Side-chain recognition between an antibody Fv and a bacterial metal-binding protein

The target was a metal-binding protein from Gammaproteobacteria, or possibly one domain of it: MKLLTQKITTAQLKIESPKITLQCNCCKRVEHGTIPVNAFIDAASYMGWRHVTTSHIEIEAACPSCVRELQQFYQSKQASA

The starting binder was an antibody Fv: VH: QVQLQESGPGLVKPSETLSLTCTVSGFSVSLALWHWVRQAPGKGLEWLGVIYRDGNTNYNTPFTSRLTISVDTSKNQFSLKLSSVTAADTAVYYCAREINNAFDHWGQGTLVTVSS VL: EIVLTQSPDFQSVTPKEKVTITCRASQSVENYLHWYQQKPDQSPKLLIKHASTLQSGIPSRFSGSGSGTDFTLTINSLEAEDAATYYCQQSYSNLSTFGQGTKLEIK

Structure prediction before any mutation:
């Protein structure tokens, strides 16, 4: 079972210039920021925000703690097989 | 494959507490938001409330004094308690998973009848 | 509370026809509007998320459009198994709401 994590892009952001909002699609945690958009994306990616894909689900944006739990869940399920 | 299954008594007496459990398999209850939705016979869908990963809840306004949603991570379950029931609470009760802002998996539903 | 009003409440349709169902929100929900199908004695099933994104496994004859307050679900070339009740649902607010439902029957 593979879990793919990718850097988030502008597609996952709500932009009401100068405000930027990023929401976790697992737990609804919200990060707020301002333009420039590329700086916000780089900071969120550094914190551990990711776009997550498996064979069964796509999560547009996951916060760092949800990414860690997803990784642990899929590693545990793979290891027990 | 993710599965949700409601369980609990199908008959509840007026003034008592309706108690239901949703058992989740194939996915961790800690990785999503979990909702209860009900449907009275012949009526539309009514959202009851949600529990978040951090244990916080939001309840539909008419139910704030009577509804409790809780989660048991050790059993991978979440639950509904609705106190002081009346005949108006007779409905099919659904549990549902929220991922990406939508309810992508639903339980099969369980009919609860409130009757003397 | 954000009220979702569907039109029509009921529609009797002939197979192969195009069917359009509308959902109007009492205030903007942006694109946080989702469509569900419920067949008799079954659980609701997610069809469309975020106004226009088709859920995996849903036939391509279903499509959605709109943003803000006015949304449309379209079924191109209706099939017999599409007889069901259709609901819109908004997730913009912490207080989620459903439309009253649109029942489709086959002539």
């Amino acid at each position: 079972m593979k879990l793919l994590t990718q850097k988030i892009t502008t597609a996952q952001l709500k932009i009401e210039s100068p405000k930027i909002t990023l929401q976790c699609n697992c737990c609804k945690r919200v990060e707020h920021g301002t333009i420039p958009v590329n700086a916000f994306i780089d900071a969120a990616s550094y914190m551990g925000w990711r776009h997550v894909t498996t064979s069964h689900i796509e999560i547009e944006a996951a916060c760092p703690s949800c990414v860690r739990e997803l990784q642990q869940f899929y590693q545990s399920k793979q290891a027990s097989a | 494959q993710v599965q949700l299954q409601e369980s609990g008594p199908g008959l509840v007496k007026p003034s008592e507490t309706l108690s239901l459990t949703c058992t989740v398999s194939g996915f961790s209850v800690s990785l999503a938001l979990w909702h209860w939705v009900r449907q009275a016979p012949g009526k539309g869908l009514e959202w009851l409330g949600v529990i978040y990963r951090d244990g916080n809840t939001n309840y539909n306004t008419p139910f704030t004094s009577r509804l409790t949603i809780s989660v048991d991570t050790s059993k991978n379950q979440f639950s509904l308690k609705l106190s002081s029931v009346t005949a108006a609470d007779t409905a099919v009760y659904y549990c549902a998973r929220e991922i990406n802002n939508a309810f992508d998996h639903w339980g099969q539903g369980t009919l609860v009848t409130v009757s003397s | 509370e954000i009220v979702l009003t569907q039109s029509p409440d009921f529609q009797s349709v002939t197979p192969k026809e195009k069917v359009t169902i509308t959902c109007r929100a009492s205030q903007s929900v942006e694109n946080y509007l989702h469509w569900y199908q419920q067949k008799p004695d079954q659980s609701p099933k997610l069809l469309i998320k975020h106004a226009s994104t088709l859920q995996s496994g849903i036939p391509s004859r279903f499509s959605g459009s709109g943003s803000g307050t006015d949304f449309t679900l379209t079924i191109n070339s209706l099939e017999a198994e599409d007889a069901a009740t259709y609901y819109c649902q908004q997730s913009y607010s912490n207080l989620s709401t459903f439309g009253q439902g649109t029942k489709l029957e086959i002539k």

Binder residues carry the prefix HC or LC, for heavy or light chain, and are numbered sequentially along each chain. Unprefixed residues belong to the target. All structures and binding outcomes described here were predicted by computation, and none was measured.

The site comprised a loop and strand from N25 to K28, a second loop around I57 and E60, and a helix bearing S65, C66, E69, L70 and F73. In the starting design, HC S28, HC S30 and HC L31 of CDR-H1 lay against the helix, where HC R53 of CDR-H2 formed a salt bridge with E69. CDR-H3 reached both loops through HC I99 and HC N100. HC L33, HC Y52, HC E98 and HC N101 surrounded K28, while LC E30 paired with K14. Each variant was compared with the baseline, the best design up to that point.

The HC R97K/N101S variant was predicted to associate less readily than the starting design, which remained the baseline. In CDR-H3, HC R97 had only grazed I57, whereas HC N101 had made a hydrogen bond to K28. Serine is shorter than asparagine and may have fallen short of the lysine, but the variant had no reliable pose and neither edit was tested alone.

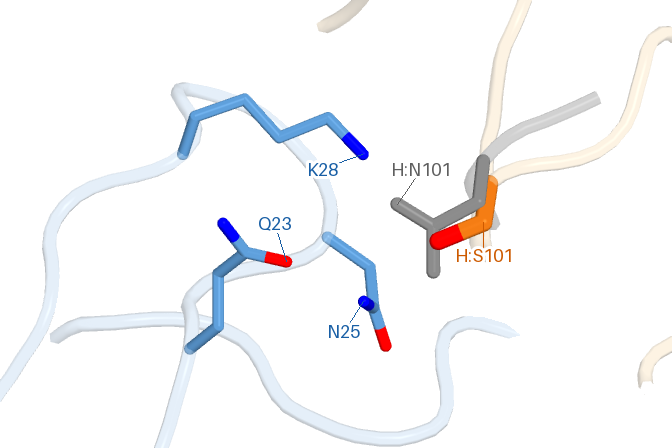
HC N101S beside target Q23, N25 and K28, with the old side chain in gray, the new one in orange and target residues in blue. Here and below, any dashes link polar atoms that lie close in one sampled model; the text goes by what most predictions agree on, which may be fewer bonds.

With HC Y52R applied, predicted binding went up, and this variant became the baseline. The CDR-H2 tyrosine had packed against K28, while the arginine made only glancing contact with C27 and K28. The contacts did not explain the gain.

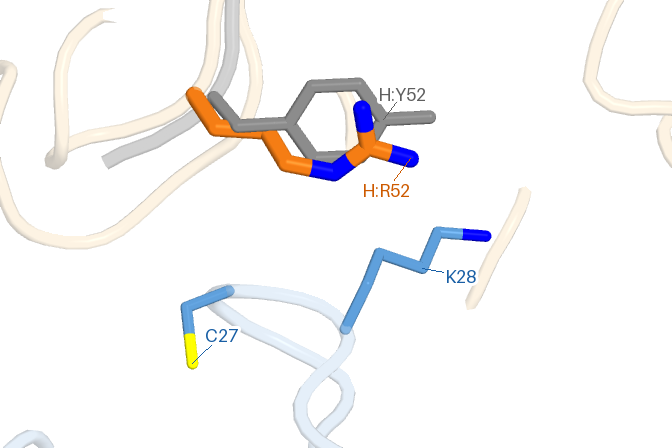
HC Y52R beside target C27 and K28.

When HC L31Y/L33D was introduced, binding was expected to weaken greatly, and the pair was discarded. HC L31 had rested on C66, E69 and L70 of the helix, and HC L33 on C27 and K28. The variant could not be placed with confidence. Tyrosine may have crowded the helix, and aspartate, although opposite in charge to K28, offered little of leucine's nonpolar surface.

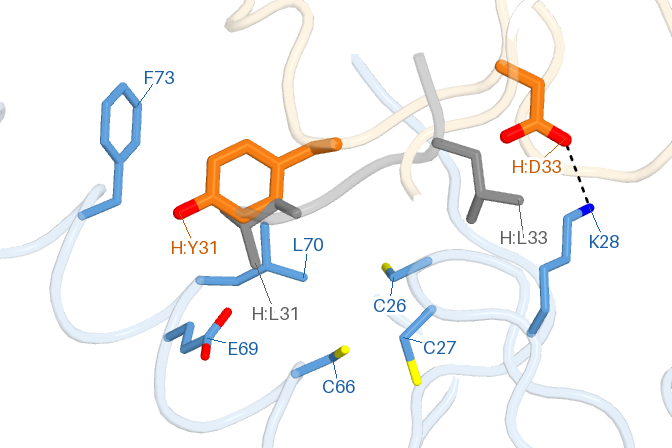
HC L31Y/L33D with target C26, C27, K28, C66, E69, L70 and F73.

Variant HC L31Y/I99V behaved in the model as a severely compromised binder and was set aside. It again replaced the leucine against the helix, and it also shortened the CDR-H3 isoleucine that had packed on C26 and I57. No dependable pose emerged. A second failure with tyrosine cast suspicion on its bulk, though the smaller valine could also have cost packing.

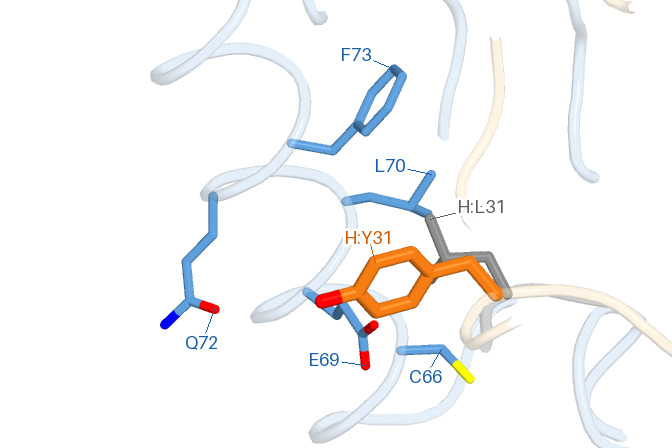
HC L31Y, laid onto the earlier design's pose, with target C66, E69, L70, Q72 and F73.

In the HC N101Y/LC E30G variant, predicted recognition of the target was far poorer, so the baseline stood. A large ring replaced the amide that had bonded to K28. In CDR-L1, glycine removed the carboxylate that had paired with K14 and sat near the like charge of E16. Any relief of that repulsion was apparently outweighed, but the binding mode was too uncertain to show how.

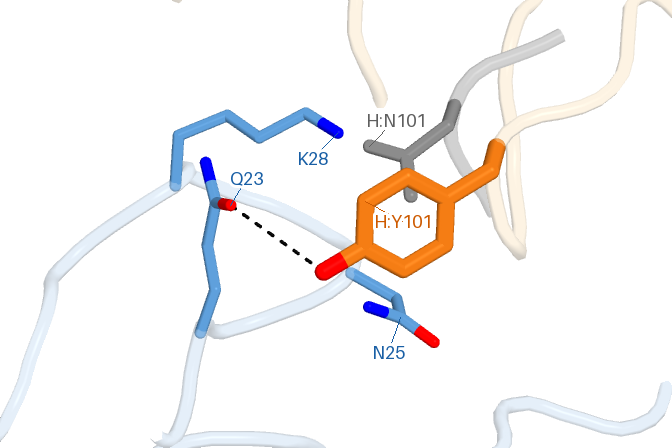
HC N101Y beside target Q23, N25 and K28.

The HC L31W variant was computed to associate far less readily than the baseline and was not kept. Where leucine had fitted against C66, E69 and L70, tryptophan left the complex without a well-defined arrangement. This single edit, read alongside the two tyrosine variants, suggested that there was too little room here for a large aromatic ring.

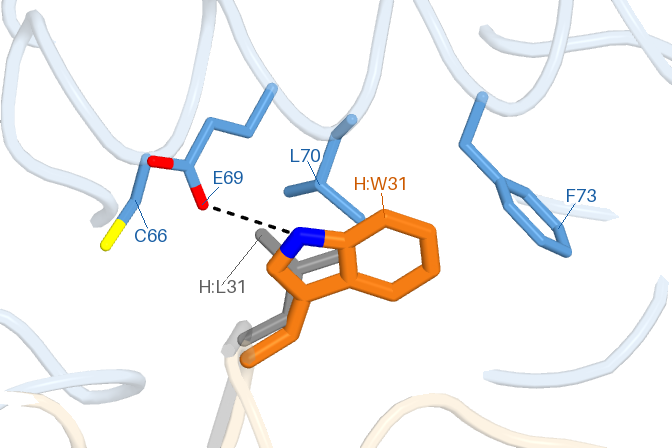
HC L31W beside target C66, E69, L70 and F73.

Applying HC F27W/R53K raised predicted binding, and both edits were carried forward. In CDR-H1, HC F27 had scarcely reached I57 and F73, whereas the tryptophan packed against I59, L70 and Y74, spanning nonpolar residues of the second loop and the helix. HC K53 kept the arginine's contact with C27 and its salt bridge to E69, but lacked the hydrogen bond to S65. Packing was also lost between HC S28 and F73, HC I99 and C26, and HC N100 and N25. Burial of the larger ring plausibly outweighed these losses, although the variant did not separate the two edits.

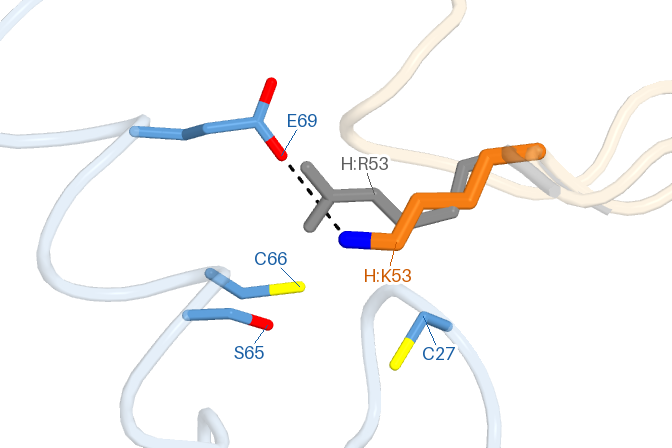
HC R53K beside target C27, S65, C66 and E69.

Introducing HC R52Y/E98L sharply weakened modelled binding, and the baseline was retained. The restored tyrosine packed on K28 again, and HC L31 gained contact with F73. However, leucine could not replace the salt bridge from HC E98 to K28 and merely brushed N25, while HC N101 lost its hydrogen bond to the same lysine. Depriving K28 of polar partners probably added to the cost of undoing an earlier gain.

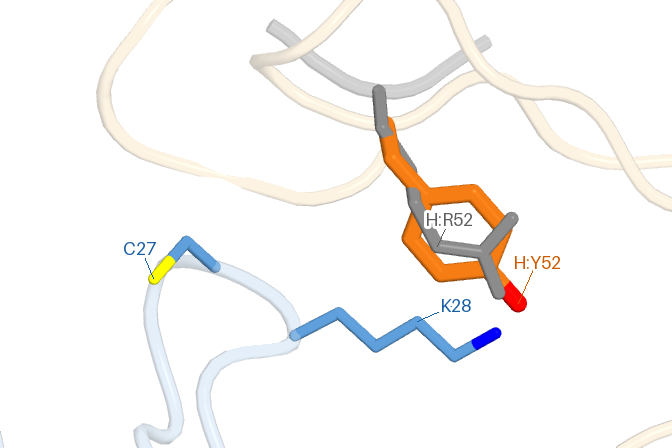
HC R52Y beside target C27 and K28.

Variant HC W27Y/I99Q was predicted to be a much poorer binder and was dropped. HC W27 had lain against I59, L70 and Y74, and HC I99 against I57. Both edits brought polar groups toward this hydrophobic surface, which may have made it costlier to bury. There was no trustworthy pose against which to check that reading.

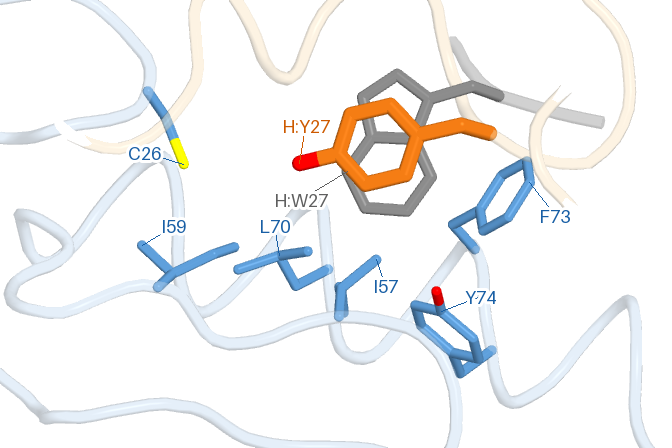
HC W27Y with target C26, I57, I59, L70, F73 and Y74.

In the HC W27F/N101H variant, computed recognition was much poorer, and neither edit was adopted. The tryptophan that had covered I59, L70 and Y74 reverted to a smaller ring, and an imidazole replaced the amide bonded to K28. The new contacts could not be assigned reliably. Phenylalanine had allowed a defined pose in earlier designs, so histidine may have contributed to the loss.

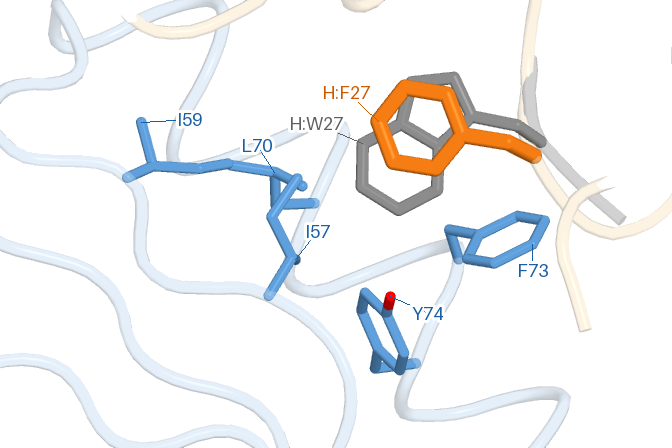
HC W27F with target I57, I59, L70, F73 and Y74.

The HC L31V/N100K variant was predicted to associate more readily than the baseline and took its place. Valine preserved the leucine's contacts with C66, E69 and L70 and added C26, consistent with a preference for compact side chains there. In CDR-H3, HC K100 kept the backbone-to-backbone hydrogen bond with N25 and the bond to the E58 backbone. It also packed on N25 and formed a salt bridge with E60, where asparagine had bonded to the backbone.

Elsewhere, HC V2 came to rest on H56, and HC W27 on T54 and H56. HC S30 lost its hydrogen bond to E69, and LC E30 lost both its pairing with K14 and its proximity to E16. The new charge pair and the valine's fit were both plausible sources of the gain.

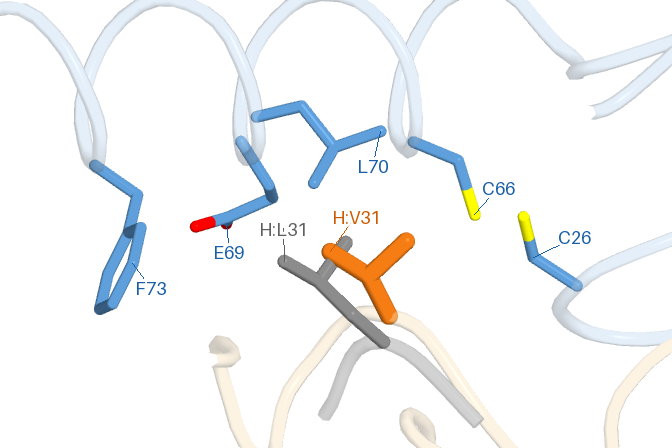
HC L31V with target C26, C66, E69, L70 and F73.

With HC S28T/S30R applied, computed binding rose, and the pair joined the baseline. HC S28 had been at the margin of E69 and F73, whereas threonine, with its extra methyl group, packed against F73. HC S30 had simply rested on E69, and arginine added a salt bridge to that contact. LC E30 regained its pairing with K14, while HC R97 lost a hydrogen bond to H56. Each edit suited the chemistry of its helix partner, and either or both may have helped.

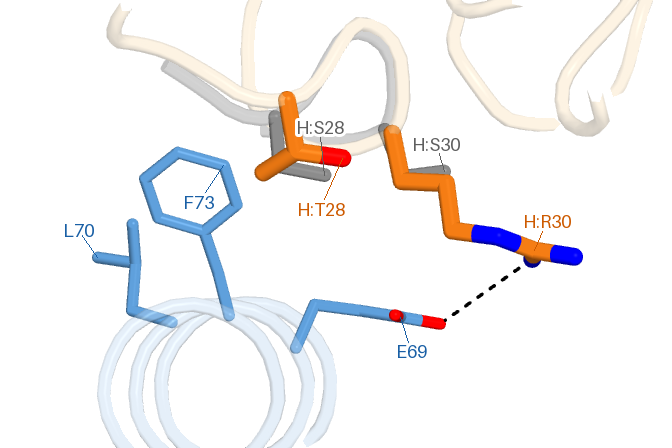
HC S28T/S30R beside target E69, L70 and F73.

When HC I99V/D104N was introduced, binding was predicted to weaken greatly, and the variant was rejected. HC I99 had by then packed on both I57 and I59, but valine reached only I57. HC D104 had skimmed I57, and asparagine made no consistent target contact. The lost packing offered one explanation, although removing a charge at the base of CDR-H3 could also have altered the loop.

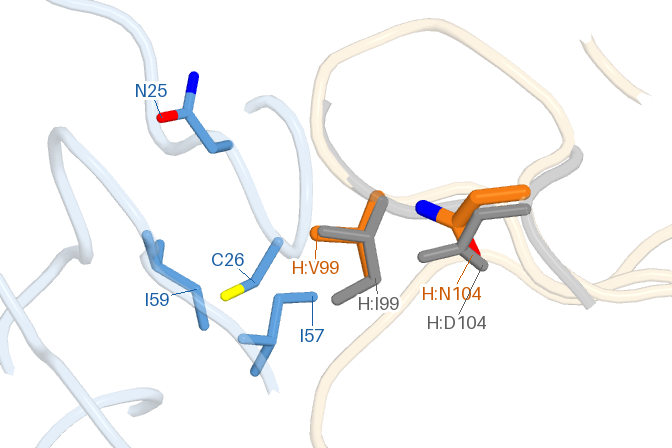
HC I99V/D104N with target N25, C26, I57 and I59.

Variant HC W27I behaved as a badly compromised binder in the predictions, so tryptophan stayed. In the baseline its ring had packed against I57, I59 and L70. Isoleucine made only faint contact with L70 and F73, and HC V31 lost its packing on C66. This single edit indicated that hydrophobicity alone was insufficient, and that the reach and broad face of the indole probably mattered.

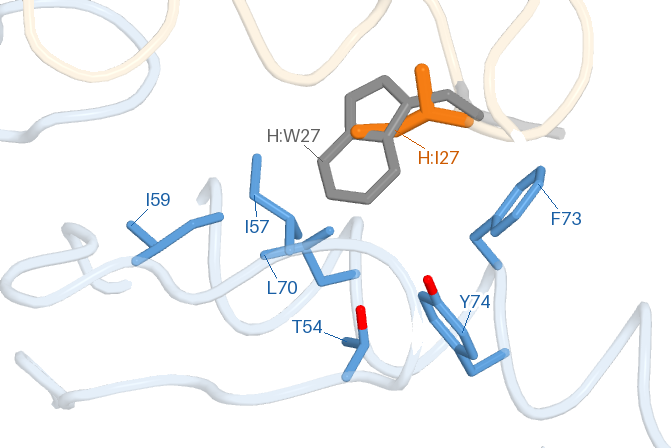
HC W27I with target T54, I57, I59, L70, F73 and Y74.

In the HC W27L/N101V variant, modelled recognition was far poorer, and the baseline was unchanged. No convincing pose was found. HC N101 had been only lightly in touch with Q23 and K28 at this stage, so loss of the indole from I57, I59 and L70 was the simpler explanation. An effect of the valine could not be excluded.

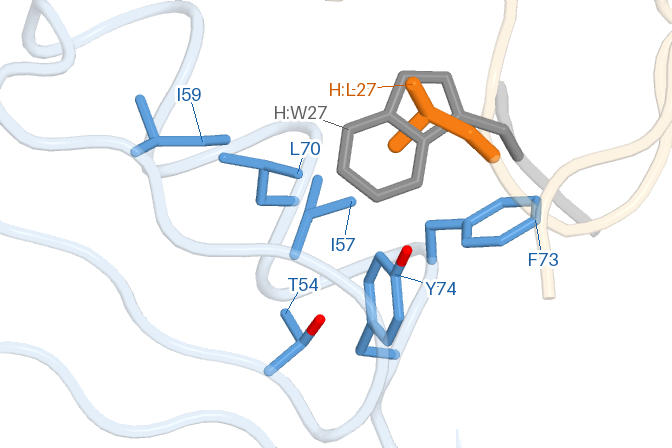
HC W27L with target T54, I57, I59, L70, F73 and Y74.

The HC R52Y/E98R variant was expected to associate far less readily than the baseline and was discarded. Tyrosine again packed on K28, and HC A32 gained a backbone-to-backbone hydrogen bond with C26. However, the salt bridge from HC E98 gave way to a positive charge close to K28. Repulsion was a likely cause, though both replacements of this glutamate came with HC R52Y, so its share was never isolated.

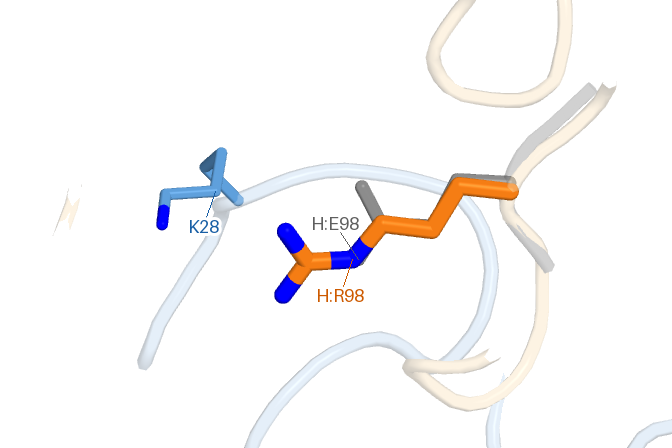
HC E98R beside target K28.

The best design overall carried HC F27W/S28T/S30R/L31V/Y52R/R53K/N100K and an unchanged LC. It had a confidently modelled interface and was predicted to bind far better than the starting design.

Its sequence was: VH: QVQLQESGPGLVKPSETLSLTCTVSGWTVRVALWHWVRQAPGKGLEWLGVIRKDGNTNYNTPFTSRLTISVDTSKNQFSLKLSSVTAADTAVYYCAREIKNAFDHWGQGTLVTVSS VL: EIVLTQSPDFQSVTPKEKVTITCRASQSVENYLHWYQQKPDQSPKLLIKHASTLQSGIPSRFSGSGSGTDFTLTINSLEAEDAATYYCQQSYSNLSTFGQGTKLEIK

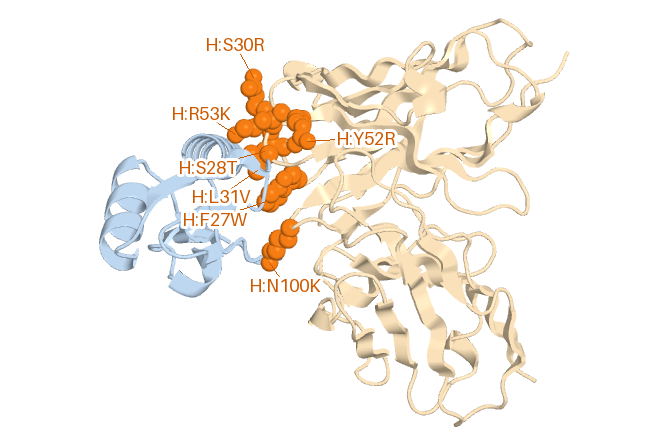
The whole final complex, with the target in pale blue, the binder in pale orange and side chains that differ from the start as orange spheres.

The predictions favored a binder that covered the target's nonpolar surface with side chains of the right size. This meant tryptophan at HC 27 against I57, I59 and L70, isoleucine at HC 99 against I57 and I59, and a compact aliphatic residue such as valine at HC 31 between C26 and the helix. HC T28 on F73 and HC L33 on C27 and K28 extended that packing.

Around it they favored complementary charges: HC R30 for E69, HC K100 for E60, HC E98 for K28 and LC E30 for K14, although one improved variant lacked that last pairing. HC K100 also held the backbone at N25 and E58, and HC K53 finished against C27 and C66 with a hydrogen bond to S65. Arginine was preferred to tyrosine at HC 52 for no evident structural reason.

The clearest things to avoid were a large aromatic ring at HC 31 and a smaller side chain at HC 27. On the weaker evidence of paired edits, the predictions also disfavored removing the acid at HC 98, shortening HC I99 or making it polar, placing aspartate at HC 33, and replacing HC N101.